Engineer: The target is the DNA mismatch repair protein MutS from Oscillospiraceae, possibly a single domain of it.

Target sequence: MKITRKSSSTLSVDIHGMREREAKFRLESLIENGSADITRLEIIHGFNGGTVLQSLVRSGLEAKRIKEIRPGDNSGQTIIILKQGEK

Starting minibinder: MTLKDLLEILEKLGLLNVTEEEVKEAIKEAIKEQPDQAVVFALFDLKDGYSMDIAIKPETKKGTALVFNADVFIGEPDDKTFKVSIKVNLN

Every structure and binding effect discussed here is a computational prediction rather than a measurement.

What does glutamate in place of Lys57 do on the binder's second strand?

Analyst: The variant ranks far lower. Lys57 rests against the target's Asn33, whereas with glutamate the binder cannot be placed reliably. Reversing the charge seems poorly tolerated here. The starting design remains the template.

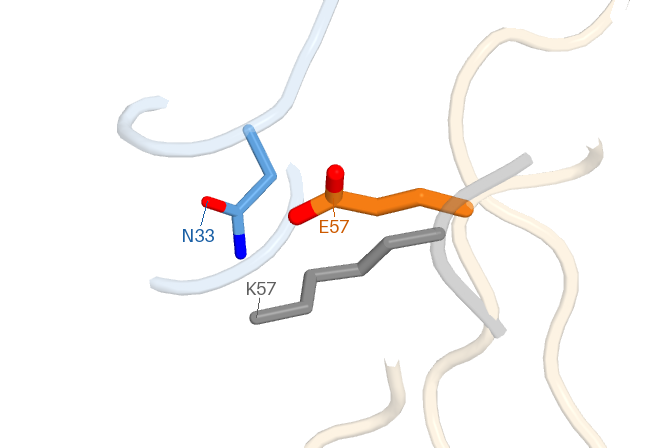
Glutamate in place of Lys57 beside target Asn33, with the old side chain gray, the new one orange and target residues blue. Throughout, dashed lines are the polar contacts of just the one model drawn; the text counts only contacts that most of the models share.

Engineer: And threonine in place of Ala38, in a binder loop?

Analyst: It is far inferior by the score. Alanine fits against the target's Gly34, and threonine leaves the docking uncertain. Its branched side chain may need more room than that close approach allows.

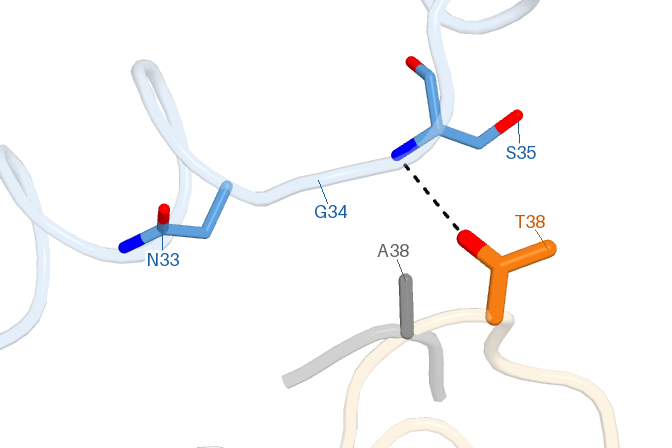
Threonine in place of Ala38, with target Asn33, Gly34 and Ser35.

Engineer: What about lysine in place of Ala70, in another loop?

Analyst: The modelled interface improves, and this becomes the template. Alanine has no stable partner, and lysine only grazes the target's Arg19, but the surrounding contacts shift. Binder Thr64 and Leu66 now meet target Phe25, and binder Phe68 meets target Arg21, while binder Asp71 and Phe73 let go of that patch. The gain probably owes more to this rearrangement than to lysine's own contact.

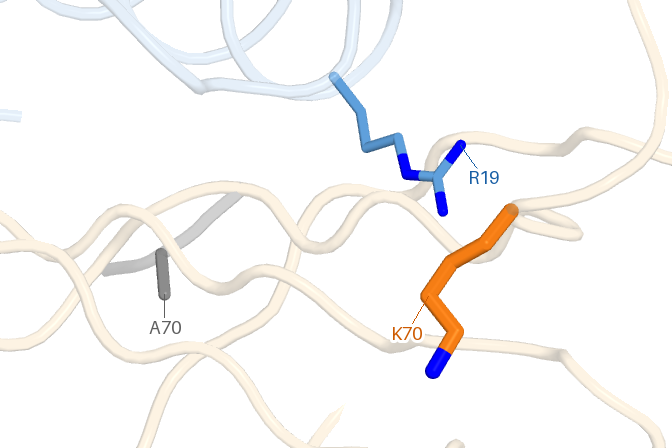
Lysine in place of Ala70 near target Arg19, with the old binder laid onto the new pose.

Engineer: How does glutamine in place of Asp53 fare on the second strand?

Analyst: It is predicted to weaken binding greatly. Aspartate lies against the target's Phe25 and Arg26 and forms a salt bridge with the latter. Glutamine yields no dependable complex. Neutralizing the position should ease repulsion from nearby target Glu22, so the salt bridge apparently matters more.

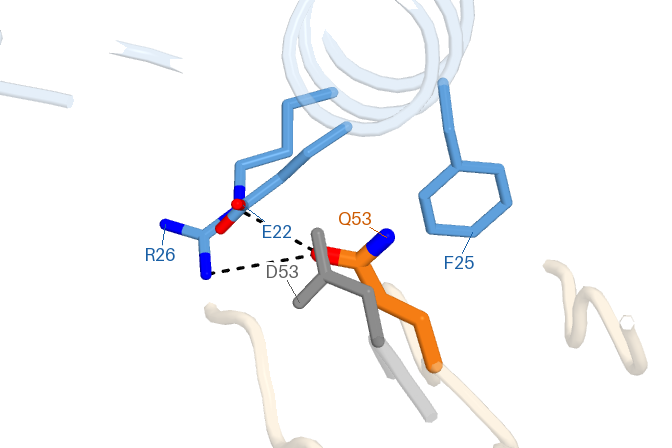
Glutamine in place of Asp53, with target Glu22, Phe25 and Arg26.

Engineer: Take phenylalanine in place of Ala38 with isoleucine in place of Phe41, on the first strand.

Analyst: The modelled interface deteriorates sharply, with no trustworthy docking left. In the template, Ala38 meets target Gly34 and Ser35, while Phe41 covers target Met1, Arg26 and Ser29. Crowding at the first position or losing the ring at the second could be responsible.

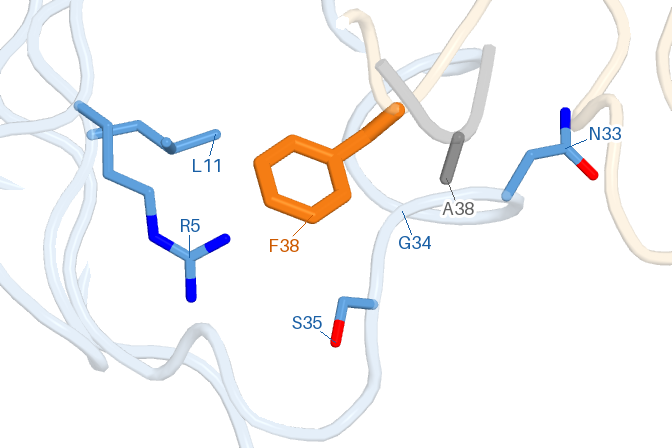
Phenylalanine in place of Ala38, with target residues including Asn33, Gly34 and Ser35.

Engineer: What follows from arginine in place of Phe68, on the third strand?

Analyst: That variant ranks lower. Either side chain lies against the target's Arg21, but arginine also brings positive charge close to target Arg19. Repulsion is the likely cost.

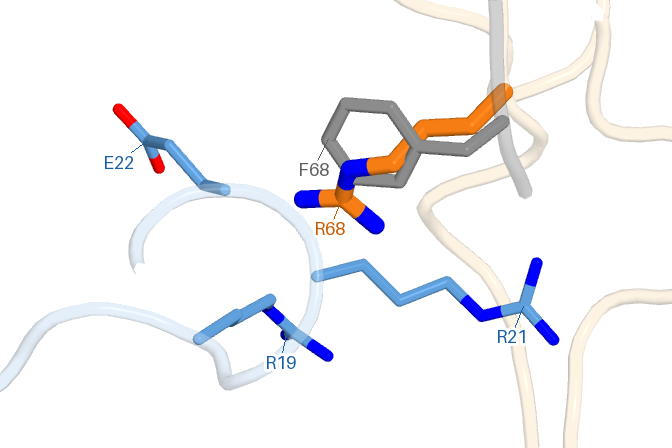
Arginine in place of Phe68, with target Arg19, Arg21 and Glu22.

Engineer: On the same strand, how about tryptophan in place of Ala65 and histidine in place of Phe68?

Analyst: The pair is far inferior by the score. Ala65's faint contact with target Phe25 disappears, as does Phe68's packing against target Arg21. Binder Ile74 and Thr81 also leave Arg21, and Ile74 leaves target Glu20. This patch seems to come loose, though neither replacement can be singled out.

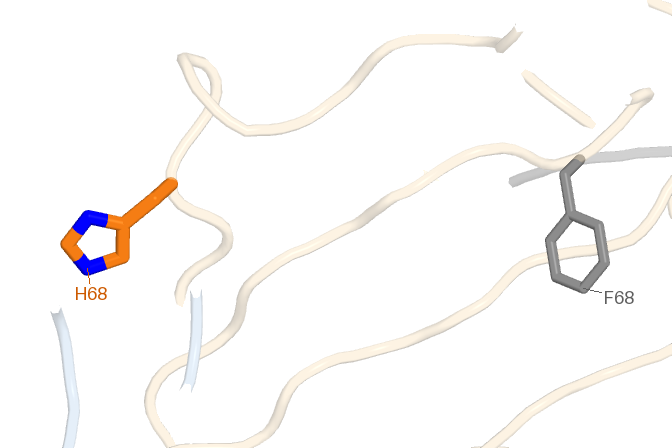
Histidine in place of Phe68, with the old binder laid onto the new pose and no target residue close enough to draw.

Engineer: And valine in place of Leu66, also on that strand?

Analyst: The ranking is essentially unchanged, so the template keeps leucine. Leucine reaches the target's Arg21 and Phe25, while the shorter valine reaches only Phe25. Nonpolar contact with the ring appears sufficient in this setting.

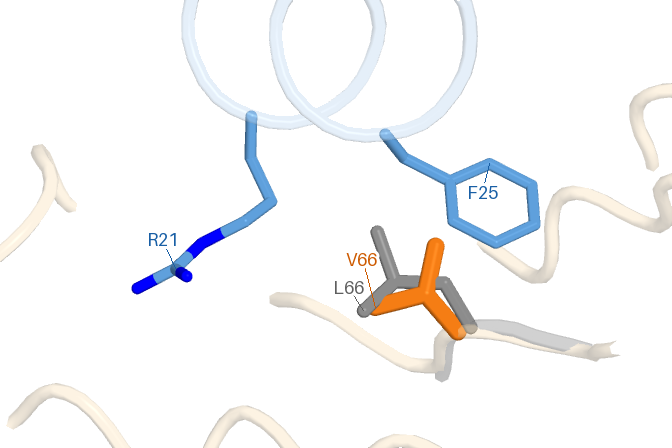
Valine in place of Leu66, with target Arg21 and Phe25.

Engineer: Suppose tryptophan in place of Ala65 comes with tyrosine in place of Val72, a loop residue.

Analyst: The modelled interface deteriorates. Despite its size, tryptophan only skims the target's Phe25, as alanine does, and tyrosine loses valine's light touch on target Arg21. The added bulk brings no new packing, but which replacement causes the decline is unresolved.

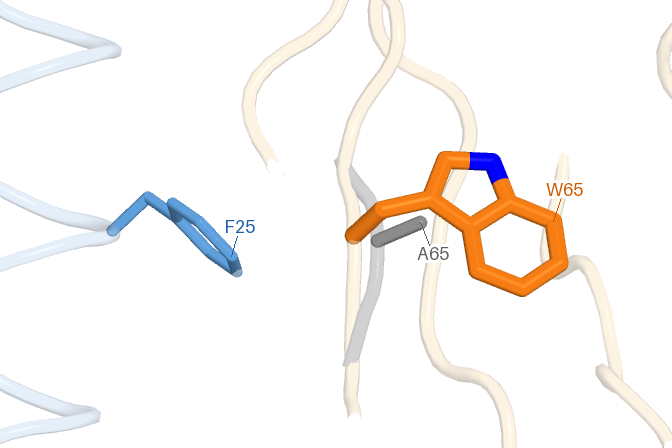
Tryptophan in place of Ala65, with target Phe25.

Engineer: What about glutamine in place of Lys57, with aspartate in place of Phe73 in the loop after the third strand?

Analyst: Together they are predicted to strengthen binding, and both enter the template. Glutamine keeps the contact with target Asn33. Phe73 has no consistent partner by this stage, whereas aspartate forms a salt bridge with target Arg19. Binder Gly75 gains a backbone hydrogen bond to target Arg21 as binder Ile74 and Thr81 withdraw from it, and binder Asp53 now touches target Glu22. Matching the arginine's charge is a plausible benefit, although the two replacements are not separated.

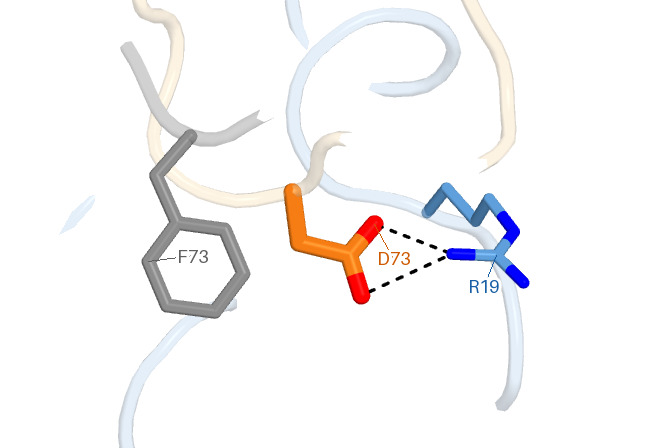
Aspartate in place of Phe73, with target Arg19.

Engineer: How does leucine in place of Gln37 do, in the loop before the first strand?

Analyst: It ranks far lower. Glutamine only brushes the target's Ile3, yet leucine leaves the binder without a credible position. So light a contact does not explain so large a loss.

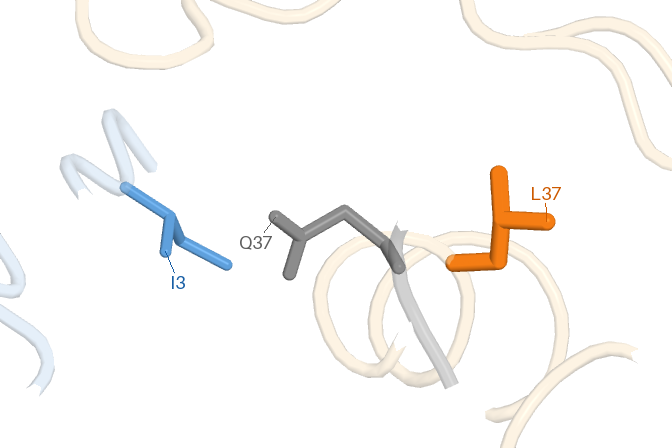
Leucine in place of Gln37, with target Ile3.

Engineer: Consider asparagine in place of Gln34, in a loop, with alanine in place of Gly63 on the third strand.

Analyst: The variant is about level by the score and is not kept. Neither position engages the target before or after. Among other shifts, binder Asp73 trades its salt bridge with target Arg19 for simple packing, and binder Val72 gains a backbone hydrogen bond to target Arg21. That bridge can apparently be lost without a net penalty.

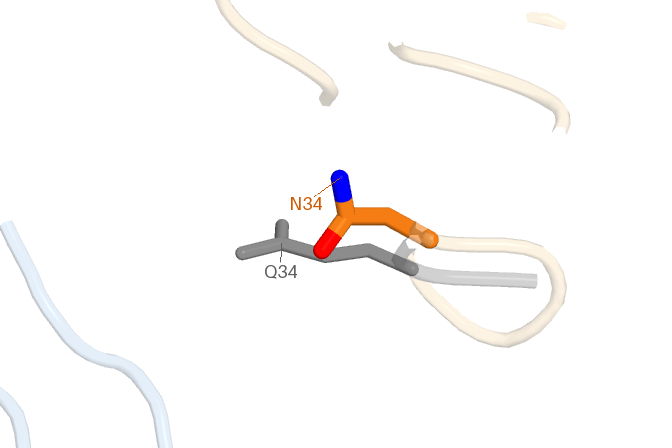
Asparagine in place of Gln34, with no target residue near enough to show.

Engineer: And glutamate in place of Lys12, on the binder's first helix?

Analyst: Weaker binding is predicted. Neither residue has a lasting target contact. Elsewhere, binder Lys70 settles against target Arg19, while Asp73 loses its bridge to it and binder Asp53 leaves target Glu22. The effect seems indirect, with no clear cause in the contacts.

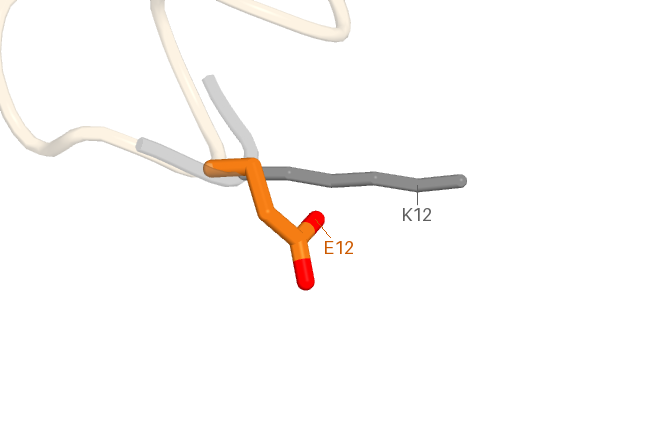
Glutamate in place of Lys12, with no target residue within drawing range.

Engineer: What if valine in place of Leu66 accompanies methionine in place of Lys83, on the fourth strand?

Analyst: This combination ranks lower. Both positions still touch target Phe25, but the binder loses the Asp73 salt bridge, the Gly75 hydrogen bond and Asp53's contact with target Glu22. Suspicion falls on methionine because valine alone makes little difference, though that comparison uses an earlier template.

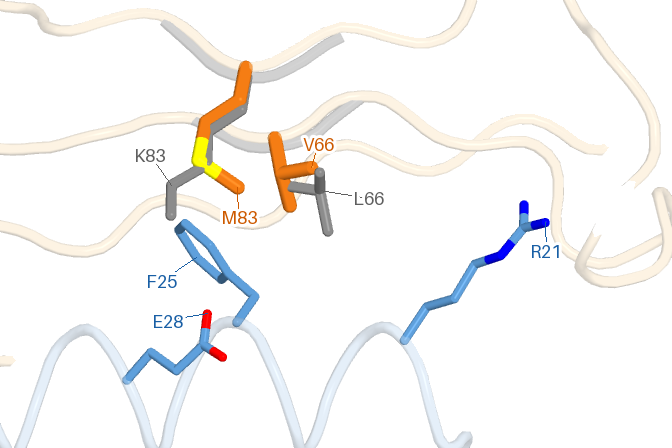
Valine in place of Leu66 and methionine in place of Lys83, with target Arg21, Phe25 and Glu28.

Engineer: How about arginine in place of Leu66 with tyrosine in place of Asp73?

Analyst: The modelled interface deteriorates severely. Arginine still lies against target Phe25, but tyrosine offers no contact to replace the bridge to target Arg19. Binder Leu43 and Asp53 leave target Glu22, and the Gly75 hydrogen bond goes too. Adding positive charge while removing negative charge probably suits this arginine-rich surface poorly.

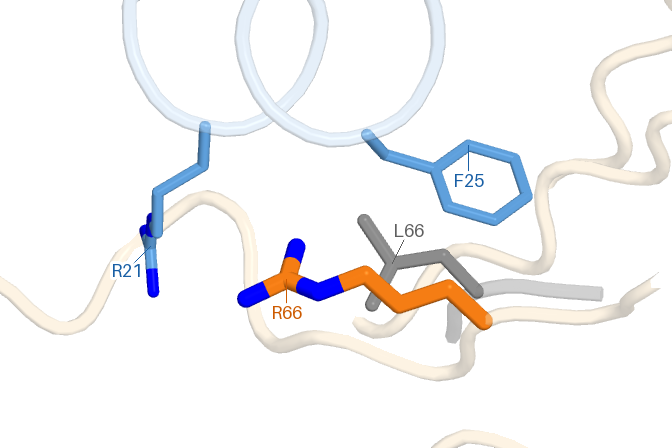
Arginine in place of Leu66, with target Arg21 and Phe25.

Engineer: What comes of tryptophan in place of Phe41 and isoleucine in place of Leu66?

Analyst: The variant is inferior by the score. Tryptophan keeps phenylalanine's partners and adds target Ile3 and Leu30, while isoleucine reaches target Arg21 as well as Phe25. Binder Asp73 loses its salt bridge, though its loop gains hydrogen bonds. Broader contact need not mean a better fit, and the cost cannot be assigned to either replacement.

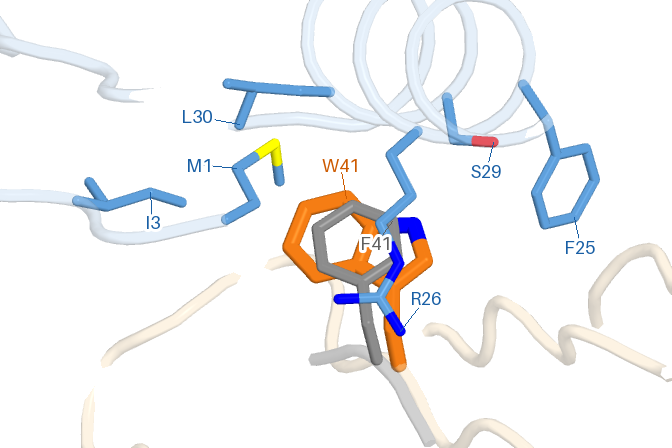
Tryptophan in place of Phe41, with target Met1, Ile3, Phe25, Arg26, Ser29 and Leu30.

Engineer: And glycine in place of Lys61, on the third strand?

Analyst: It ranks lower. Neither residue holds onto the target, but the binder again loses the Asp73 bridge and Asp53's contact with target Glu22, while gaining other loop contacts. Glycine is flexible and generally a poor strand former, so it may loosen the sheet.

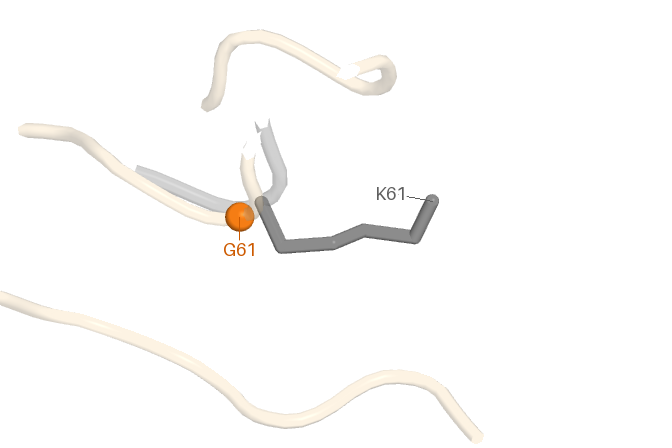
Glycine in place of Lys61, with no target residue close enough to appear.

Engineer: What does isoleucine in place of Ala42 do on the first strand?

Analyst: It is predicted to weaken binding. Both residues make only glancing contact with target Arg26, and the binder's Asp73 bridge disappears. The larger side chain gains nothing locally, and its link to that loss is unclear.

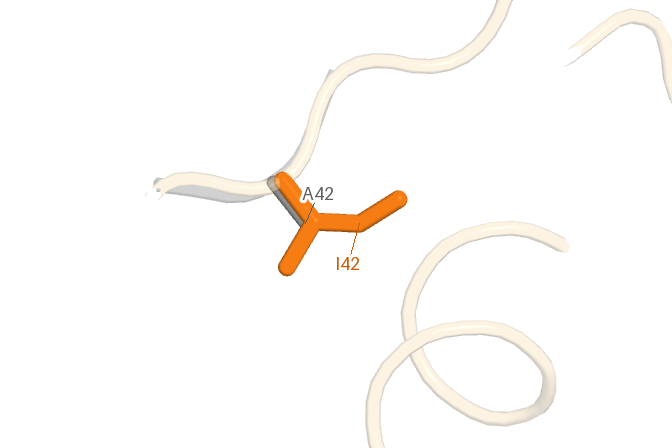
Isoleucine in place of Ala42, with no target residue near enough to draw.

Engineer: How does methionine in place of Leu66 compare?

Analyst: The modelled interface deteriorates. Methionine keeps target Phe25 and adds Arg21, and binder Lys70 and Val72 gain contacts. However, the Asp73 bridge and Asp53's contact with target Glu22 are lost. The longer, more flexible side chain may seat the binder less favorably.

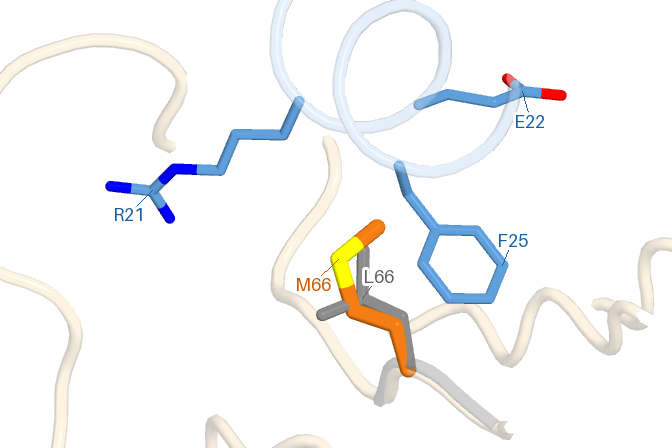
Methionine in place of Leu66, with target Arg21, Glu22 and Phe25.

Engineer: Which design ranks highest overall?

Analyst: The template carrying lysine in place of Ala70, glutamine in place of Lys57 and aspartate in place of Phe73. It ranks far higher than the start, and its interface is predicted with confidence.

Final sequence: MTLKDLLEILEKLGLLNVTEEEVKEAIKEAIKEQPDQAVVFALFDLKDGYSMDIAIQPETKKGTALVFNKDVDIGEPDDKTFKVSIKVNLN

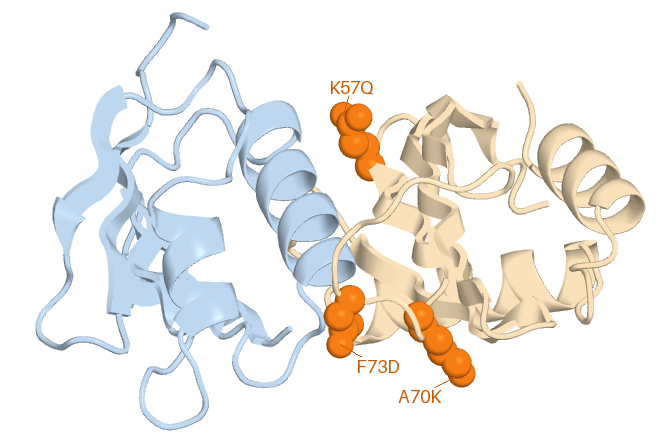
The whole final complex, with the target pale blue, the binder pale orange and side chains that differ from the start as orange spheres.

Engineer: What does this target want from a binder?

Analyst: The predictions favor a sheet laid across the target's helix. Binder Ala55, Thr64, Leu66 and Lys83 surround target Phe25, with a compact nonpolar side chain preferred at 66. Target Arg26 pairs with an acidic residue at binder position 53 and is flanked by the ring of binder Phe41. Near target Asn33 to Ser35, the favored binder residues are a small alanine at 38 and glutamine or lysine at 57, with Gln37 retained.

Around target Arg19 and Arg21, the predictions favor Phe68 followed by a loop offering Lys70, an acidic residue at 73 and backbone hydrogen bonds from Gly75 and Glu76. They disfavor glutamate at 57, a neutral amide at 53, bulk at 38 or 42, methionine at 66 and arginine at 68. They also favor keeping the binder's Lys12 and Lys61, even though neither has a steady contact with the target.